# A helical minibinder against a putative nucleic-acid-binding protein

A tyrosine marks the binding site on the target, a putative nucleic-acid-binding protein from Pseudomonadota. With nearby isoleucines and a leucine it forms a hydrophobic patch, across which a 70-residue minibinder lays its first helix. All structures and binding effects described here come from a predictive model, not from experiments.

Target sequence: MIGLDTNVLIRYIVQDDELQARLASDLIENQCSTENPAFINEITLCEIVWVLKRAYRYDKTVILTILKQLLSISEVCISSRTAAWAAYSDYEIGNADFSDYFIARINKKAGCPFTFTFDKKACQNGNFKLLSS

Starting binder: QKKSYLFIIFSFARNLNFLIKYLAKKNKENDKKVSKFAEEVLEEFSKMSKEEQEKFVEKLEELRKELEKQ

Modelled complex:
């Protein structure tokens, strides 16, 4: 099992650097399999979404497609996959950042009944409580 | 030359994102129409076989390159 950082995954997804995209593609397509998967952790998954949204200005529908593929394929091992799928569903209907939903789902799995936040958009989700006066 | 499923899906994602932005620029007063189109394309793509998806992505790439010349 091999770990992938955010930049390797971004080069593979976006293909905006010819050399690095080729190197990432060769690694992922030739060395990652169901028996020897690529490992993506919670931090990396959140960073991918943030980079695609903020740096590359990807549309949310496209980001959801990318997330769904990463979460579905057996050649990729996602840390906290069950929480990540739940966060995907929350993100699909919500207006906050993907990382907010992932944080809340990880916290819920750890036994937190709520996650406090200042983000009013996140509070539309029942896993959050708004911290206010 | 056959491509991995990951490569096909991510190529689809890149080209769909280009089209969403291109159409939004052309239809700045009708964002709902662009969103609906994107959802319909994604739904149809998900129904295709891998071979159909690969051919569809190749056509999308050709369209993107043609639109970038304009």
């Amino acid at each position: 099992m091999i770990g992938l950082d955010t930049n390797v995954l971004i080069r593979y997804i976006v293909q905006d650097d010819e050399l690095q995209a080729r190197l990432a593609s060769d690694l992922i397509e030739n060395q990652c399999s169901t028996e020897n998967p690529a490992f993506i952790n919670e931090i990396t998954l959140c960073e991918i979404v943030w980079v695609l949204k903020r740096a590359y200005r990807y549309d949310k529908t496209v980001i959801l497609t990318i997330l769904k593929q990463l979460l579905s394929i057996s050649e990729v091992c996602i840390s906290s996959r069950t929480a990540a799928w739940a966060a995907y569903s929350d993100y699909e209907i919500g207006n906050a950042d993907f990382s907010d939903y992932f944080i809340a789902r990880i916290n819920k799995k750890a036994g937190c009944p709520f996650t406090f936040t200042f983000d009013k958009k996140a509070c539309q989700n029942g896993n959050f409580k708004l911290l206010s006066s | 030359q056959k491509k991995s499923y990951l490569f096909i899906i991510f190529s689809f994602a890149r080209n769909l994102n280009f089209l969403i932005k291109y159409l939004a620029k052309k239809n700045k007063e009708n964002d709902k129409k662009v969103s609906k189109f994107a959802e319909e394309v994604l739904e149809e793509f998900s129904k295709m076989s891998k071979e159909e998806q690969e051919k569809f992505v190749e056509k999308l790439e050709e369209l993107r390159k043609e639109l970038e010349k304009q």

Each candidate is made from the baseline, the best design so far, and compared with it. Residues belong to the binder unless assigned to the target.

## The central face of helix 1

The first candidate, I9->K + F10->Y, scores far below the starting design. In that baseline, I9 rests on target Q69, and F10 nestles among target Y12, I13, I66, Q69 and L70. The model cannot place the mutant reliably. Burying a hydroxyl may be costly, but the lysine could also be responsible.

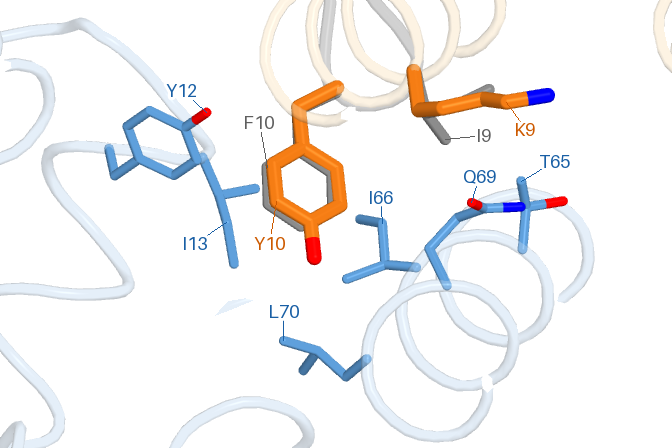
I9->K + F10->Y near target Y12, I13, I66, Q69 and L70, with old side chains gray, new ones orange and target residues blue. Each close-up shows one of several predicted models, with close polar atoms joined by dashes; the discussion ignores those that don't recur across predictions.

F10->I + N17->V is a much poorer predicted binder, again without a dependable placement. Isoleucine probably fills the patch less well than a ring. Valine also lacks the amide of N17, which hydrogen-bonds to the backbone of target D59 while lying against target Y58 and V62.

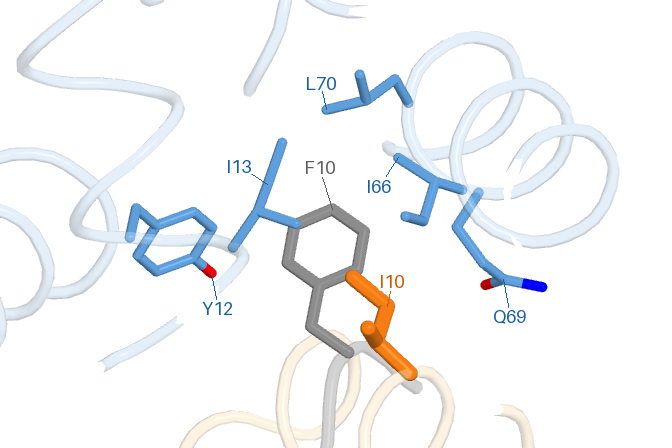
F10->I among target Y12, I13, I66, Q69 and L70.

F7->Y + R14->Q is predicted to be highly damaging. Position 7 keeps its backbone hydrogen bond to target Y12. R14, however, bonds to the backbone of target I13 and lies along target V14 and Q15, whereas glutamine only bonds to the backbone of target V14. The lost packing is a plausible cause.

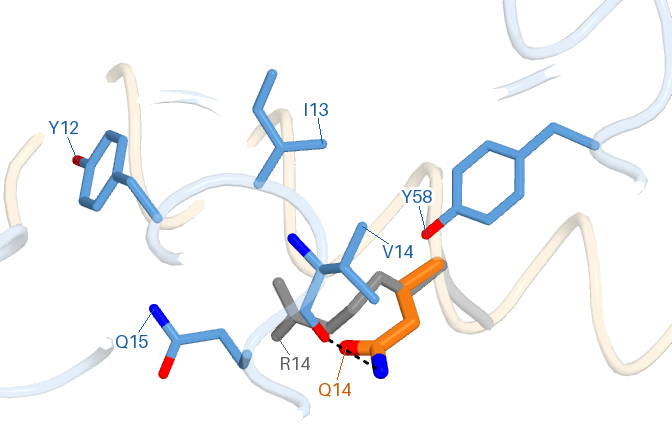
R14->Q beside target I13, V14 and Q15.

## The polar rim and helix 2

N17->Q + S46->E scores above the baseline and replaces it. One methylene longer, Q17 keeps the asparagine's contacts and adds a hydrogen bond to the side chain of target D59. On helix 2, where S46 has no steady partner, E46 forms a salt bridge with target K68. Either mutation could supply the gain, and both carry forward.

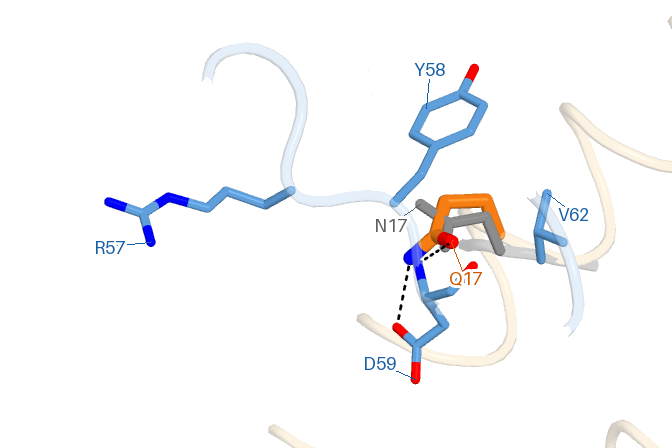
N17->Q beside target Y58, D59 and V62.

With L42->R + E46->K, the design is predicted to bind more weakly. L42 only grazes target T61 and T65, while arginine hydrogen-bonds to target T65 and Y88. K46, though, puts a positive charge beside target K68, and trading attraction for repulsion may outweigh those bonds.

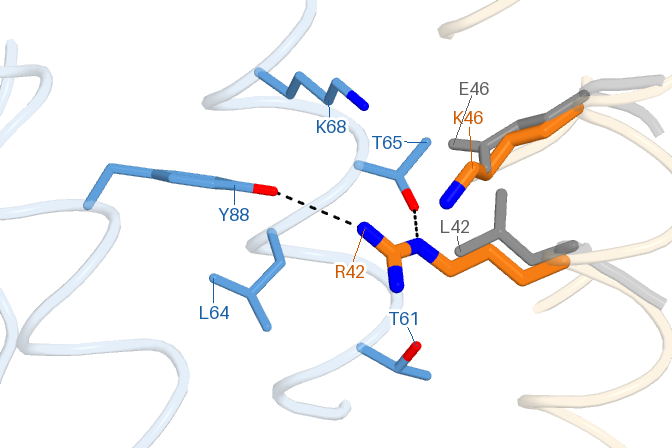
L42->R + E46->K near target T65, K68 and Y88.

I20->H + E46->Q is much less likely to bind, by the model. Histidine stays against target D59 and adds a hydrogen bond to it, but neutral Q46 gives up the salt bridge to target K68. Y5 and L6 also lose contact with target Q69. The extra bond apparently cannot repay these losses.

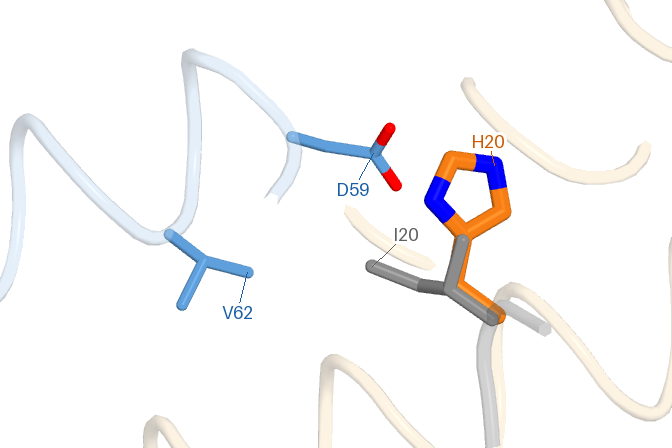
I20->H beside target D59 and V62.

## Along helix 1 from the leading loop

S4->N alone scores below the baseline. Serine brushes target Y12 and E29, and asparagine brushes target E29 and I73. Such faint contacts do not explain the decline.

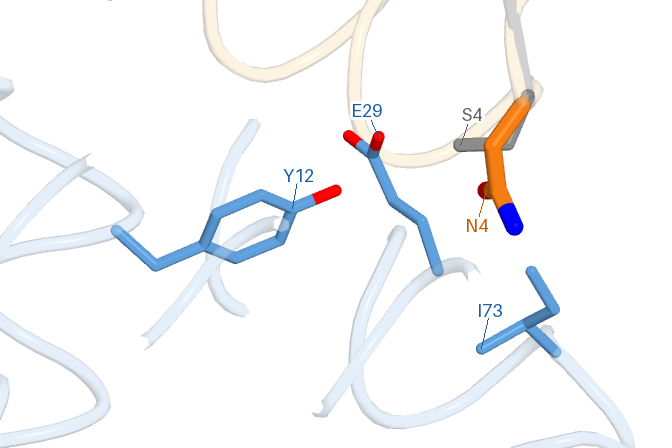
S4->N near target Y12, E29 and I73.

Q17->R + L42->Q is predicted to bind far more weakly. Arginine still touches target Y58, but bonds to the backbone of target Y56 and abandons target D59 and V62. Q42 settles against target T65, while Y5, L6 and F10 lose target Q69. Arginine may be too long to use the amide's partners.

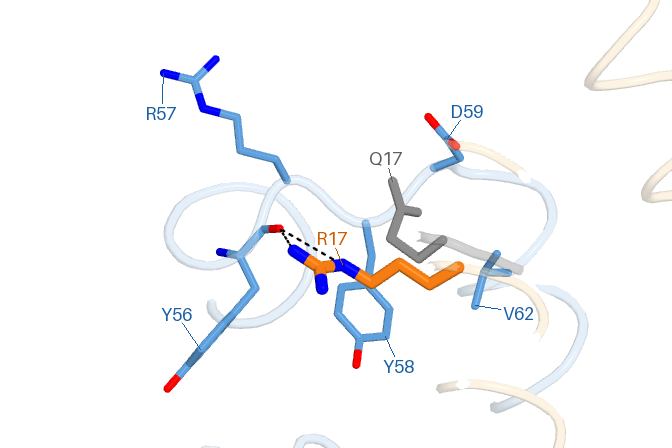
Q17->R among target Y56, Y58, D59 and V62.

I9->R + A13->L makes a poorer predicted binder. R9 adds a hydrogen bond to its packing on target Q69, and L13 reaches target V62 and T65 as well as the alanine's partner, target I66. Meanwhile Y5 and L6 lose target Q69, and L16 loses target V62. The bulkier side chains may gain contacts at their neighbors' expense.

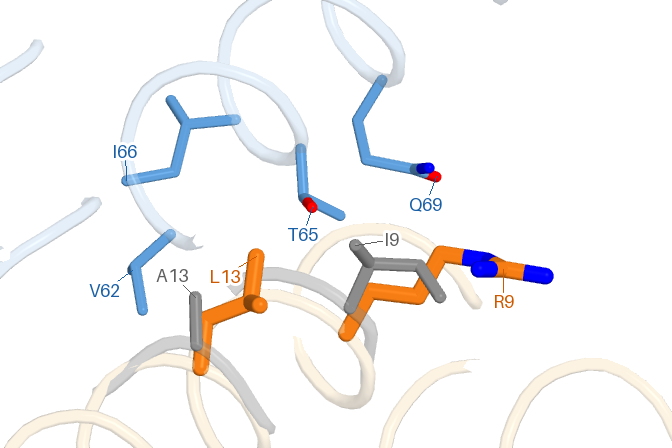
I9->R + A13->L against target V62, T65, I66 and Q69.

The model finds F7->N + R14->K less likely to bind. F7, which leans on target E29 in this baseline, gives way to an asparagine that scarcely reaches the target. Like glutamine earlier, K14 exchanges the arginine's contacts for a bond to the backbone of target V14, suggesting that positive charge alone cannot reproduce them.

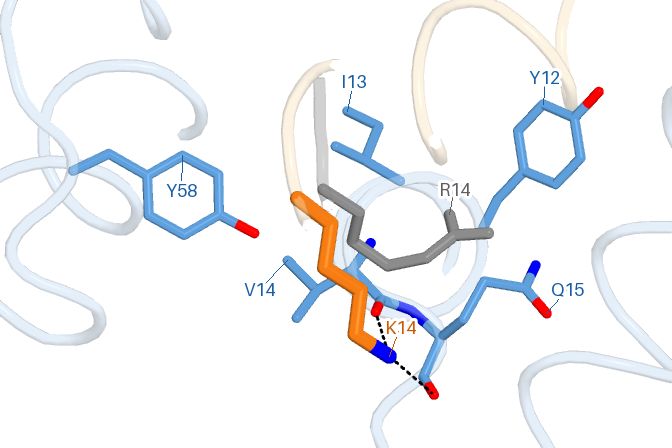
R14->K beside target I13, V14 and Q15.

## The target loop around D59

Q17->N + D31->S is predicted to be tolerated, scoring about level with the baseline, which is retained. Position 31 has no steady target contact either way. N17 loses the side-chain bond to target D59 but keeps the backbone bond and the packing. This hints, without proving it, that E46 contributes more than Q17 to their joint gain.

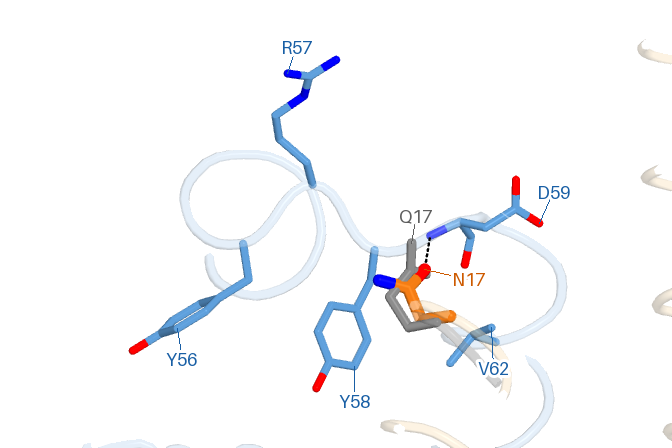
Q17->N near target Y58, D59 and V62.

Q17->K by itself scores far below the baseline. Like arginine, lysine leaves target D59 and V62 and bonds to the backbone of target Y56, while K21 loses its own bond there. Although a nearby aspartate might seem to invite a cation, the length and hydrogen-bonding geometry of an amide appear to matter more.

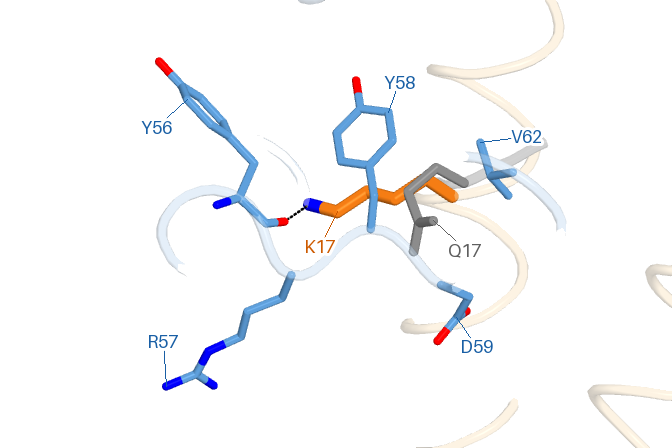
Q17->K among target Y56, Y58, D59 and V62.

With A24->R, the design is predicted to bind more tightly and becomes the baseline. Alanine makes no lasting target contact, whereas arginine forms a salt bridge with target D59. Two helical turns beyond Q17, a long cation can apparently reach the aspartate without displacing the amide.

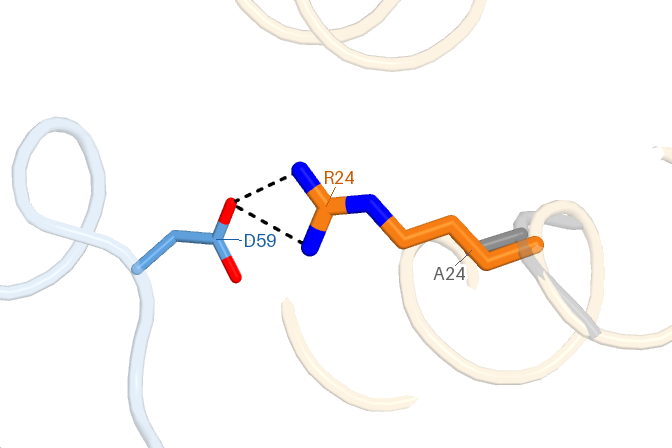
A24->R beside target D59.

## The flanks of the interface

K3->R + S35->D scores about the same as the baseline and is not carried forward. Neither original residue has a steady target partner. R3 gains a salt bridge to target E29, but S4 loses its hydrogen bond there, and D35 brings negative charge near target D59. These effects may cancel.

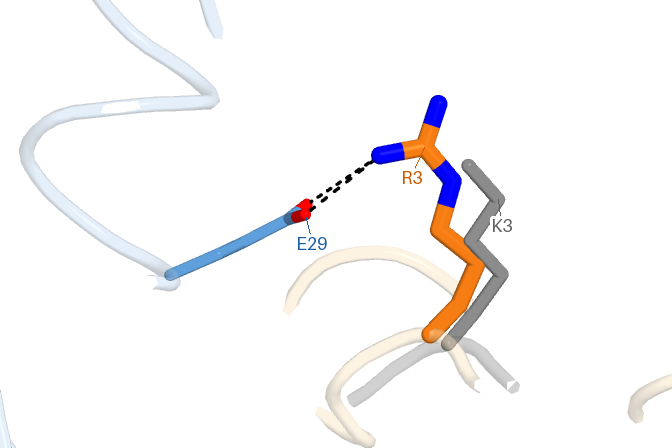
K3->R beside target E29.

Q17->N + L42->T is a poorer predicted binder. N17 loses its packing and side-chain bond with target D59, T42 rests on target T65, and Y5 and L6 lose target Q69. The earlier tolerance of asparagine casts suspicion on threonine, although R24 now shares the aspartate and could change what position 17 needs.

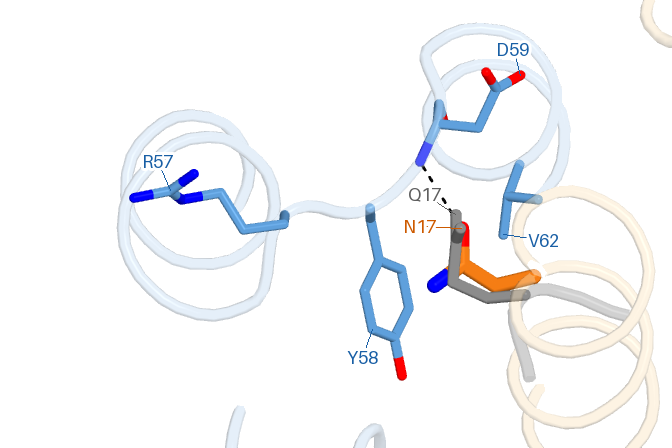
Q17->N beside target R57, Y58, D59 and V62.

Y5->A + R14->I is predicted to be damaging. Alanine gives up the tyrosine's contact with target Q69. Isoleucine lies against target I13 and V14, but its side chain cannot donate the arginine's hydrogen bond. Either loss could account for the result.

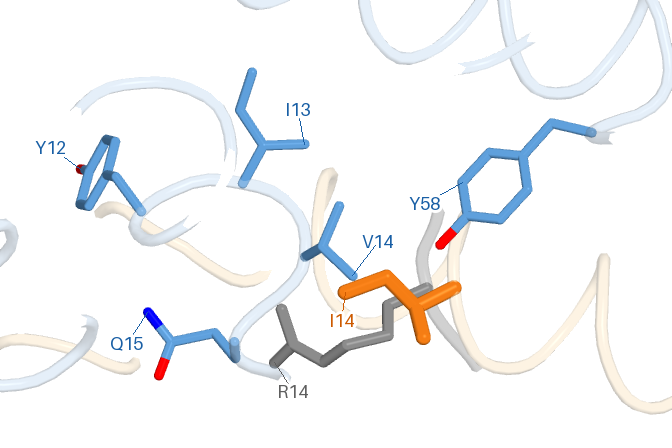
R14->I near target I13, V14 and Q15.

## The whole interface

The best design carries N17->Q + A24->R + S46->E. It scores far above the start, and its interface is modelled with confidence.

Final binder: QKKSYLFIIFSFARNLQFLIKYLRKKNKENDKKVSKFAEEVLEEFEKMSKEEQEKFVEKLEELRKELEKQ

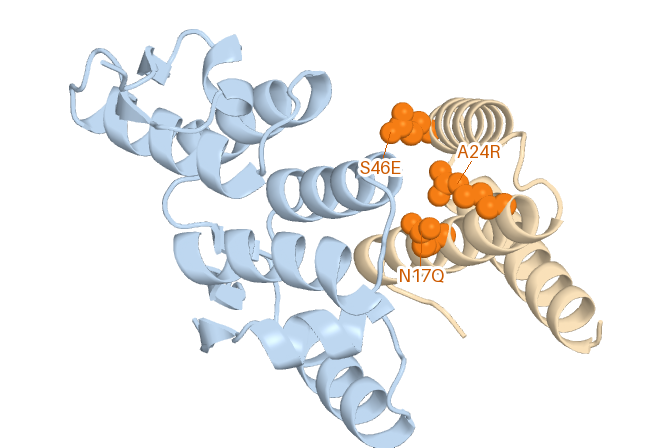
The final complex, with the target pale blue, the binder pale orange and side chains that differ from the start as orange spheres.

The predictions favor a helix that sets phenylalanine at position 10 into the patch around target Y12 and I66, with arginine at 14 bonding to the backbone of target I13. They also favor keeping isoleucine at 9, a small residue at 13 and leucine at 42, and placing glutamate at 46 opposite target K68. All of these preferences are inferred from paired mutations.

Single mutations give firmer support to serine over asparagine at 4, glutamine over lysine at 17, and arginine at 24. Changes to avoid, by the model, include a substitute for F10, extra bulk at 9 and 13 together, loss of the negative charge at 46, and a long cation at 17. Around target D59, the favored arrangement is a neutral amide at 17 and a positive charge reaching in from 24.